The target was a bacterial cyclic nucleotide-binding domain-containing protein, or possibly one domain of it: MDVSRLREIYLFKNLSERVLGEVAALAYTEEFNRGEKIVSEGEAGDKFYLILSGEVRISKTIVGIGEEALAILKPGNYFGEMALLDDESTRSADATADKRCTLSVITRRDLEQLLSQNKDLAYELLWSFVRTLSSRLRETNAKMTFLAAAGKFDR

The starting design was an 87-residue minibinder: MIEFFFEVQLDLLKFVLSFLRYLSPDGQRQIRARLREFINEFYEFAKSGSMSEEEFEEFDEVFDEDFFKALDAVEEEEDDDDDDDDD

Predicted structure:
């Protein structure tokens, strides 16, 4: 049911319907109202979050200055992936709902279990992540080349 | 902004590396080759002069000889027990 919404997530856009269906079976929904904190810097966590709707503000608190925004994440993006590495990882920043958000959630344990059960599924999932890395870098590089050609980088 | 994008890419890279052990030997080899291509593309981005000095120092500290040794070693940590494929 959420399969079509999960395909809007950049990490999953190239997954087969079968693999996406298995990911969707792991995922569950959490909703946050504007201003609610989703994760707190320094806290342990085990949830990987995928933004289906709304916007999420990533920030850090700097002593003497206060909260500093690092990014605004829009639908199709994700955060909290470091929680998937191990239970000892702590959140590197706060994530706050900047608008009412609907998030898809995958826990570390559920993902590891899925990956351990089917090597072909694991390959397809990780290959999609690598494609996302390359796509993001090429988009950033193209944008910087365009700005340089327009004379925007002369400092 | 570029600093945040750099950190996001690095986190996803570490994520992929940490889960390579779940892949077959051929799958690990293919992913590792693609990761090396990504890293080379990232170095080309850094050489273009678009990266700040602070960003470059972070990048250079992460992708040192020890990192590349770990990237190569992932190929050797495979589980090649055929019975595990049928679970």
């Amino acid at each position: 049911m959420d399969v079509s919404r999960l395909r809007e997530i950049y990490l999953f856009k190239n997954l087969s319907e079968r693999v996406l269906g298995e990911v969707a079976a792991l995922a569950y929904t959490e909703e946050f109202n504007r201003g609610e904190k989703i994760v707190s810097e320094g806290e342990a966590g085990d949830k990987f979050y995928l933004i289906l709707s709304g916007e999420v503000r990533i920030s850090k608190t700097i002593v003497g200055i206060g909260e500093e925004a690092l990014a605004i994440l829009k639908p199709g993006n994700y955060f909290g992936e470091m929680a998937l590495l191990d239970d000892e990882s702590t959140r590197s920043a706060d994530a706050t709902a900047d608008k009412r958000c609907t998030l898809s959630v995958i826990t570390r344990r559920d993902l590891e279990q899925l990956l351990s059960q089917n090597k072909d599924l694991a390959y397809e999932l990780l290959w999609s992540f690598v494609r996302t890395l390359s796509s993001r870098l090429r988009e950033t590089n193209a944008k910087m080349t365009f700005l340089a050609a327009a004379g925007k980088f002369d400092r | 902004m570029i600093e945040f994008f750099f950190e996001v890419q690095l986190d996803l890279l570490k994520f992929v590396l940490s889960f390579l052990r779940y892949l077959s030997p051929d799958g690990q080899r293919q992913i590792r080759a693609r990761l090396r291509e990504f890293i080379n593309e990232f170095y080309e981005f850094a050489k273009s002069g678009s990266m700040s000095e602070e960003e470059f120092e972070e990048f250079d500290e992460v992708f040192d000889e020890d990192f590349f040794k770990a990237l190569d070693a992932v190929e050797e940590e495979e589980d090649d027990d055929d019975d595990d494929d049928d679970d």

The site was largely helical and hydrophobic. The binder's first two helices lay against target Leu126, Phe129, Val130, Leu133 and Leu137, with charged target residues such as Glu81, Glu112 and Arg138 nearby. All structures and binding changes here were computed, not measured. Each variant was built on the best design so far, called the baseline, and substitutions always refer to the binder.

## Glu41Trp

With Glu41Trp, the predicted interface was worse than the baseline's. Glu41, in binder helix 2, had formed a salt bridge with target Arg138, which a bulky, neutral tryptophan cannot replace. The variant could not be placed reliably on the target, however, so the cause remained uncertain.

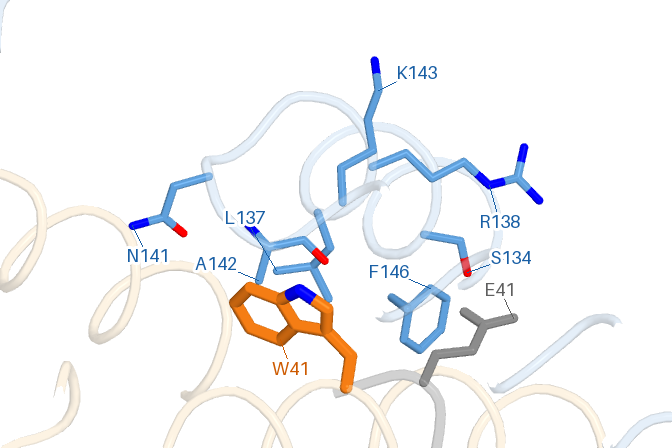
Glu41Trp, with the old side chain in gray, the new one in orange, and target residues including Leu137 and Arg138 in blue. These views use one predicted model apiece and draw its polar contacts as dashes; the description keeps to bonds found in a majority of the models.

## Phe15Leu/Leu20Phe/Leu23Tyr/Arg34Thr

Together, these substitutions were predicted to make the binder stick far less tightly. Binder Phe15 had rested against target Leu84, Leu111 and Phe129, while binder Leu20 only grazed target Leu126. The binder's Leu23 had met target Ala122, Tyr123 and Leu126, and its Arg34 target Trp127 and Val130. No dependable model of the complex emerged, and no single substitution could be blamed.

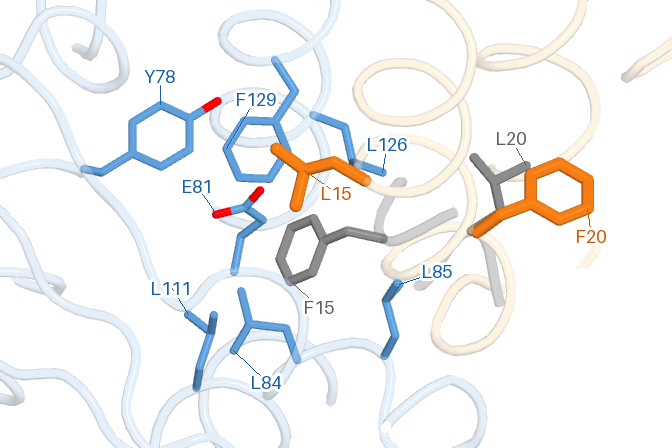
Phe15Leu and Leu20Phe near target Leu84, Leu111, Leu126 and Phe129.

## Met1Ser

Met1Ser was computed to enhance affinity and became the baseline. Neither residue made a steady target contact from the binder's N-terminus in this comparison, so the contacts did not explain the gain.

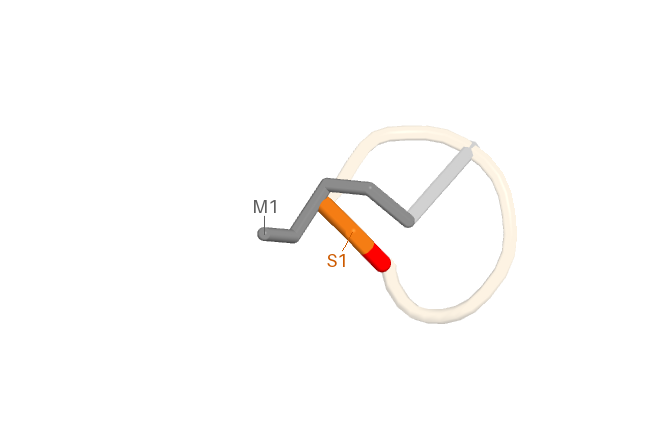
Met1Ser, with no target residue close enough to draw.

## Arg21Asn

Predicted binding held steady with Arg21Asn, and the baseline stayed. In binder helix 1, the arginine had paired with target Glu112 but also sat near the like charge of target Arg108. Asparagine did neither, so the lost attraction and relieved repulsion may have cancelled.

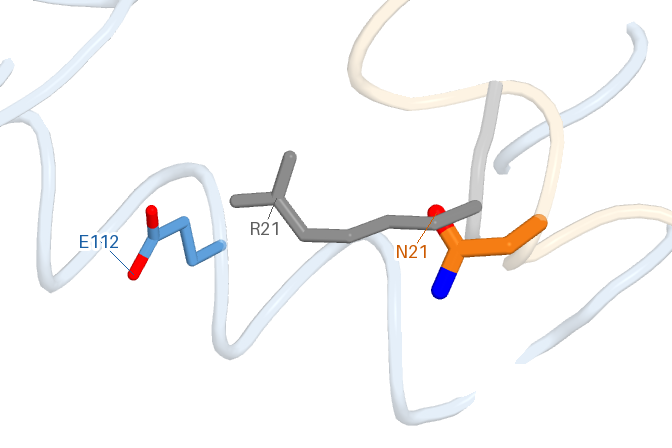
Arg21Asn beside target Glu112.

## Arg34Val

Following Arg34Val, the binder was expected to bind less tightly. Both side chains touched target Trp127 from helix 2. Elsewhere, binder Leu12 lost target Phe129, while binder Phe38 gained target Ser134. A short, branched valine may suit this helical position less well than a long, flexible side chain.

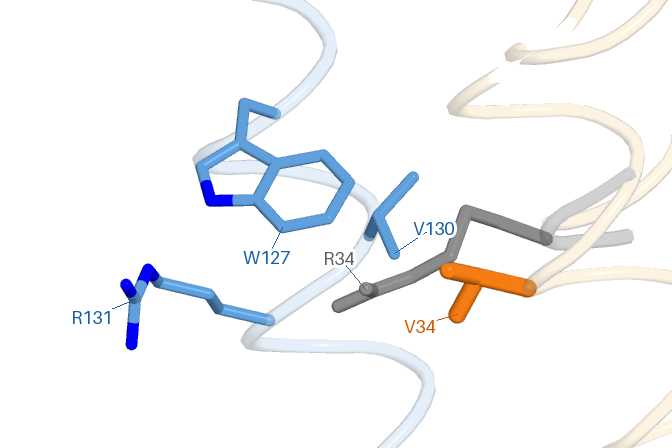
Arg34Val near target Trp127, Val130 and Arg131.

## Tyr22Arg

The modelled interface for Tyr22Arg was poorer than the baseline's. The tyrosine, late in binder helix 1, had lain against target Leu115 and Ser116, whereas arginine offered only a hydrogen bond to that serine. Binder Phe19 also lost target Leu126. New contacts elsewhere along the helix apparently did not make up for the lost aromatic packing.

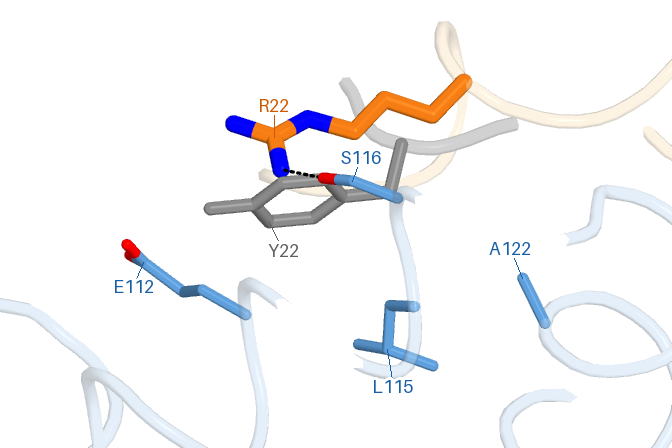
Tyr22Arg near target Glu112, Leu115 and Ser116.

## Phe15Val

Phe15Val tightened predicted binding and was carried forward. In helix 1, phenylalanine had reached target Leu84, Leu111 and Phe129; valine instead met target Glu81, Leu84 and Leu85. Binder Phe38 also picked up target Ser134. The smaller hydrophobic side chain may have let the helix settle more comfortably.

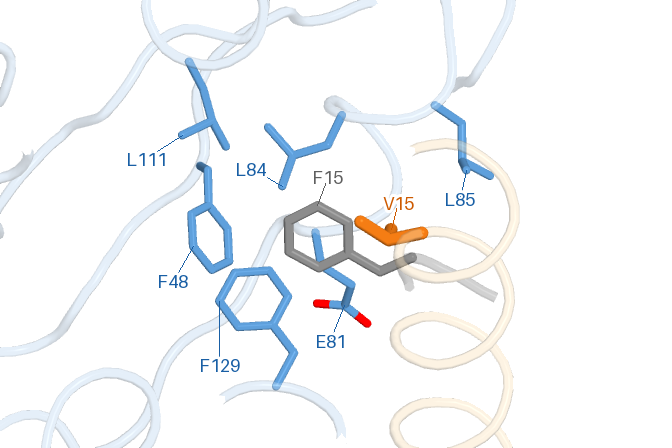
Phe15Val among target Glu81, Leu84, Leu85, Leu111 and Phe129.

## Asp11Arg

Asp11Arg was predicted to preserve affinity and was not kept. Reversing this helix 1 charge removed a likely repulsion with target Glu81, maintained packing against target Glu81 and Met82, and added a hydrogen bond to target Ser92. The contacts did not explain why this brought no gain.

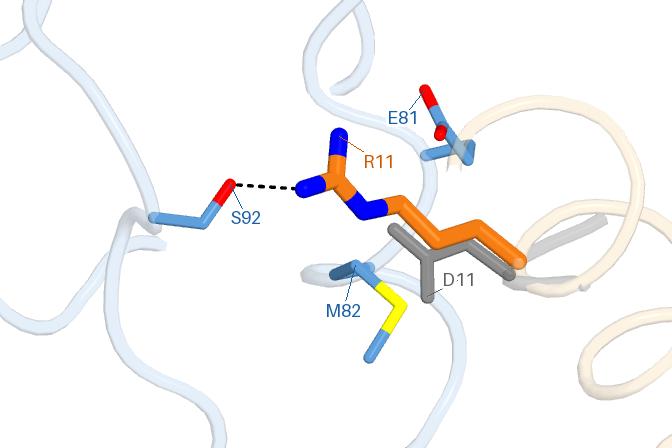
Asp11Arg near target Glu81, Met82 and Ser92.

## Ser48Gly

With Ser48Gly, computed binding stayed level and the baseline stood. The serine in binder helix 2 had only brushed target Asn141, so little was probably lost when glycine made no lasting contact.

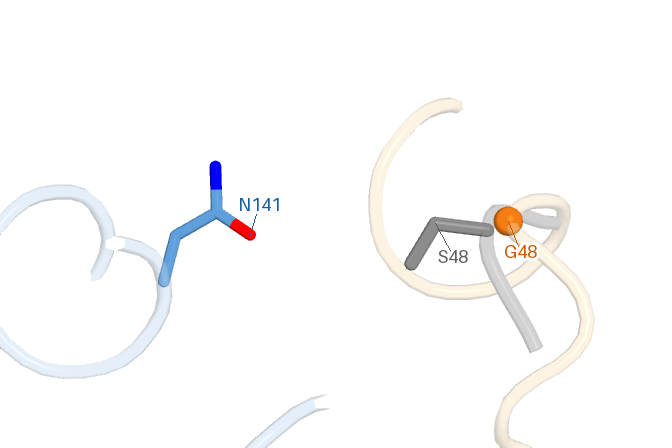
Ser48Gly beside target Asn141.

## Phe4Tyr/Ser18Asn/Arg34Lys/Phe45Tyr

This variant was expected to bind about as tightly as the baseline and was set aside. Binder Tyr4 kept the old ring's contacts with target Ile58, Leu70 and Ala71. Binder Asn18, Lys34 and Tyr45 added packing against target Leu85, Val130 and Met144, respectively. Contacts lost at binder Val15 and Phe38 may have offset those additions.

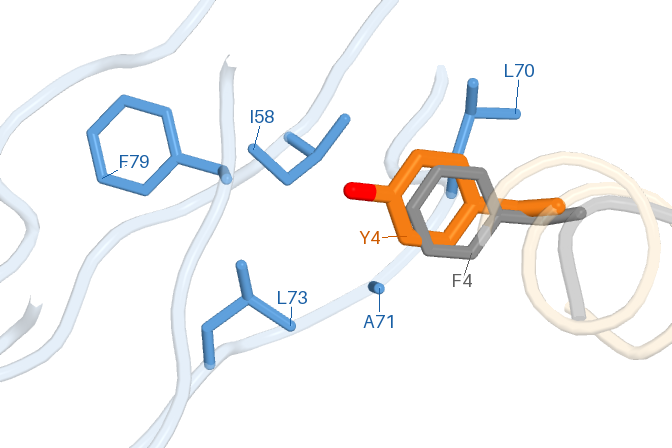
Phe4Tyr near target Ile58, Leu70, Ala71 and Leu73.

## Phe5Met/Ser18Val/Phe19Leu/Gln30Arg

The predicted interface for this combination roughly equalled the baseline's, and it was not adopted. Binder Met5 lost the ring's packing against target Arg136 and Leu137, and binder Leu19 no longer reached target Leu111 or Glu112. Binder Arg30 still touched target Tyr123 but lacked glutamine's hydrogen bond. Gains, including binder Val18 against target Leu85, may have compensated.

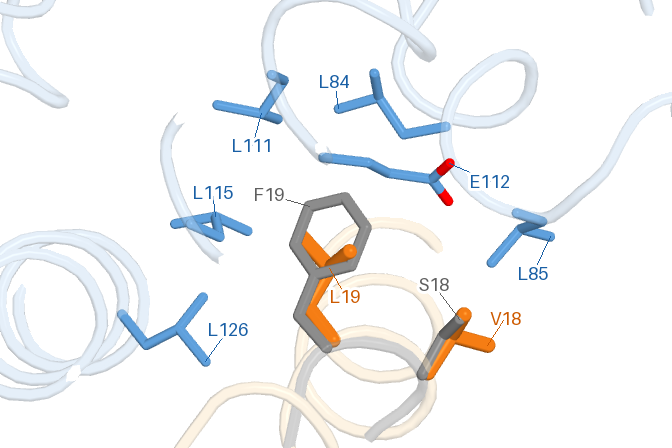
Phe19Leu and Ser18Val near target Leu85, Leu111, Leu115 and Leu126.

## Gln9Val/Leu12His/Val16Ile/Glu41Asp

As modelled, these substitutions left the binder sticking much as before, and none was kept. Binder His12 hydrogen-bonded to target Tyr78 and Glu81 while retaining target Phe129 and Leu133, and binder Ile16 added target Leu126. In exchange, binder Val9 scarcely reached target Leu133, and the shorter binder Asp41 lost the salt bridge to target Arg138. That bridge seemed dispensable, at least in this combination.

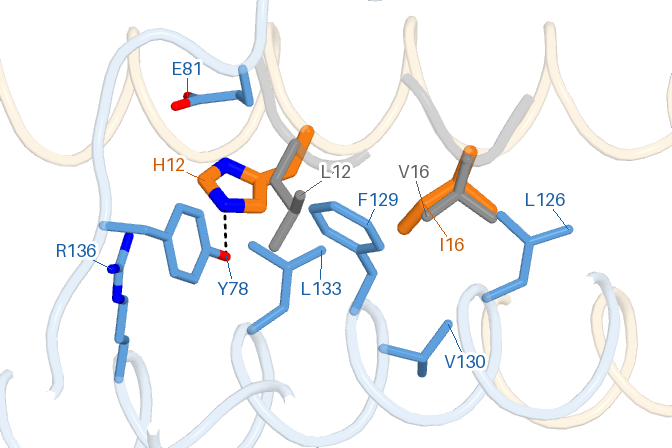
Leu12His and Val16Ile near target Tyr78, Glu81, Leu126 and Phe129.

## Ser48Asp

Ser48Asp was computed to preserve affinity, leaving the baseline in place. Like glycine, aspartate found no steady partner, suggesting that this position contributed little. Binder Val16 lost contact with target Val130 at no evident cost.

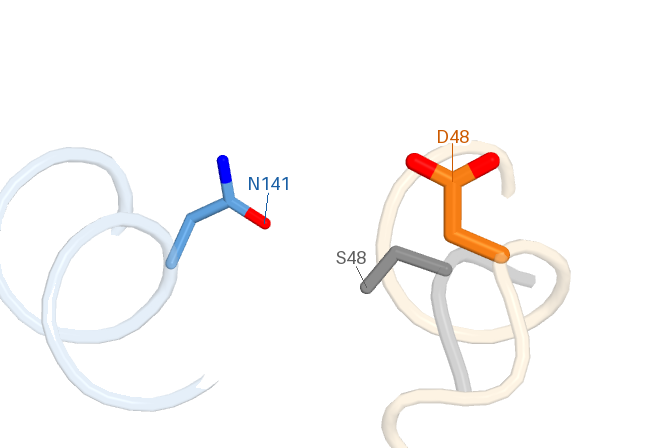
Ser48Asp beside target Asn141.

## Phe45Val

Predicted binding held steady with Phe45Val, which was not retained. From helix 2, valine touched target Leu137 and Asn141 just as phenylalanine had, so the full ring appeared unnecessary.

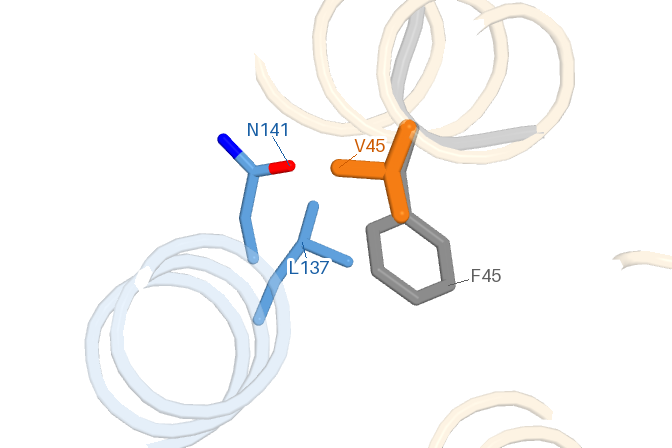
Phe45Val near target Leu137 and Asn141.

## Phe19Tyr

After Phe19Tyr, the binder was expected to bind about as tightly as before, and the baseline stayed. The helix 1 ring kept target Leu111, Glu112, Leu115 and Leu126, and added packing and a backbone hydrogen bond to target Leu84. That bond may only have repaid the cost of taking a hydroxyl out of water.

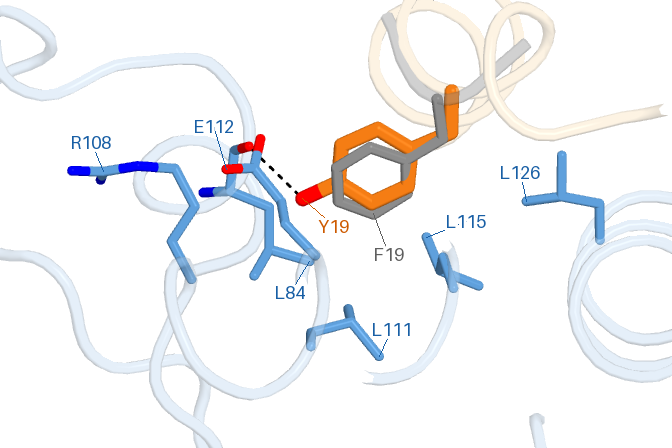
Phe19Tyr among target Leu84, Leu111, Glu112, Leu115 and Leu126.

## Phe4Tyr/Val8Gln/Gln9Tyr/Ser50Tyr

The predicted interface for this variant was better than the baseline's, and all four substitutions were kept. In helix 1, binder Tyr4 added target Leu73, and binder Gln8 kept valine's packing against target Tyr78 while hydrogen-bonding to its backbone. Binder Gln9 had touched only target Leu133. Tyrosine there also lay against target Arg136 and Leu137, with hydrogen bonds to the target's Thr140 and Arg136 backbone.

In a binder loop, Tyr50 reached target Met144, Thr145 and Ala148, where serine had lacked a steady partner. These additions plausibly outweighed contacts lost at binder Leu13, Val15 and Phe38, but no substitution was tested alone.

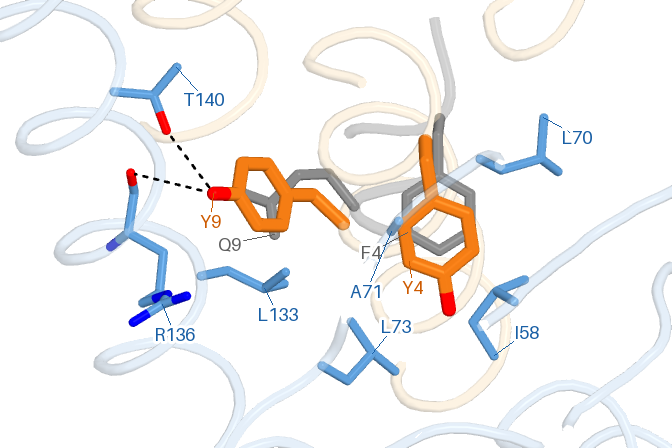
Phe4Tyr and Gln9Tyr near target Ile58, Leu73, Leu133, Arg136 and Thr140.

## The resulting design

The best design combined Met1Ser/Phe4Tyr/Val8Gln/Gln9Tyr/Phe15Val/Ser50Tyr. Its interface was confidently modelled, and its predicted binding was far better than the starting design's.

Its sequence was: SIEYFFEQYLDLLKVVLSFLRYLSPDGQRQIRARLREFINEFYEFAKSGYMSEEEFEEFDEVFDEDFFKALDAVEEEEDDDDDDDDD

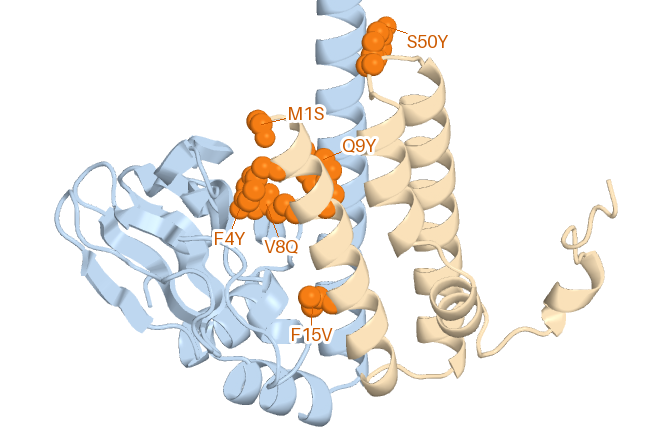
The final complex, with the target in pale blue, the binder in pale orange, and side chains that differ from the start as orange spheres.

## What this target wants

The predictions favored a hydrophobic face, with binder Leu12, Val16, Phe19, Leu23, Ile31 and Phe38 covering the target helix from Tyr123 to Leu137. Size mattered locally: binder position 15 did better with valine than phenylalanine, position 45 accepted either, and position 22 preferred tyrosine to arginine. Serine was favored at position 1, for unclear reasons.

Around that face, the predictions favored side chains able both to pack and to hydrogen-bond, with binder Tyr4, Gln8, Tyr9 and Tyr50 supported only as a set. They favored keeping a long side chain at binder position 34 and avoiding valine there, tryptophan at 41, and the combination Phe15Leu/Leu20Phe/Leu23Tyr/Arg34Thr. An extra hydrogen bond, as at binder position 11 or 19, was not by itself enough to improve predicted binding.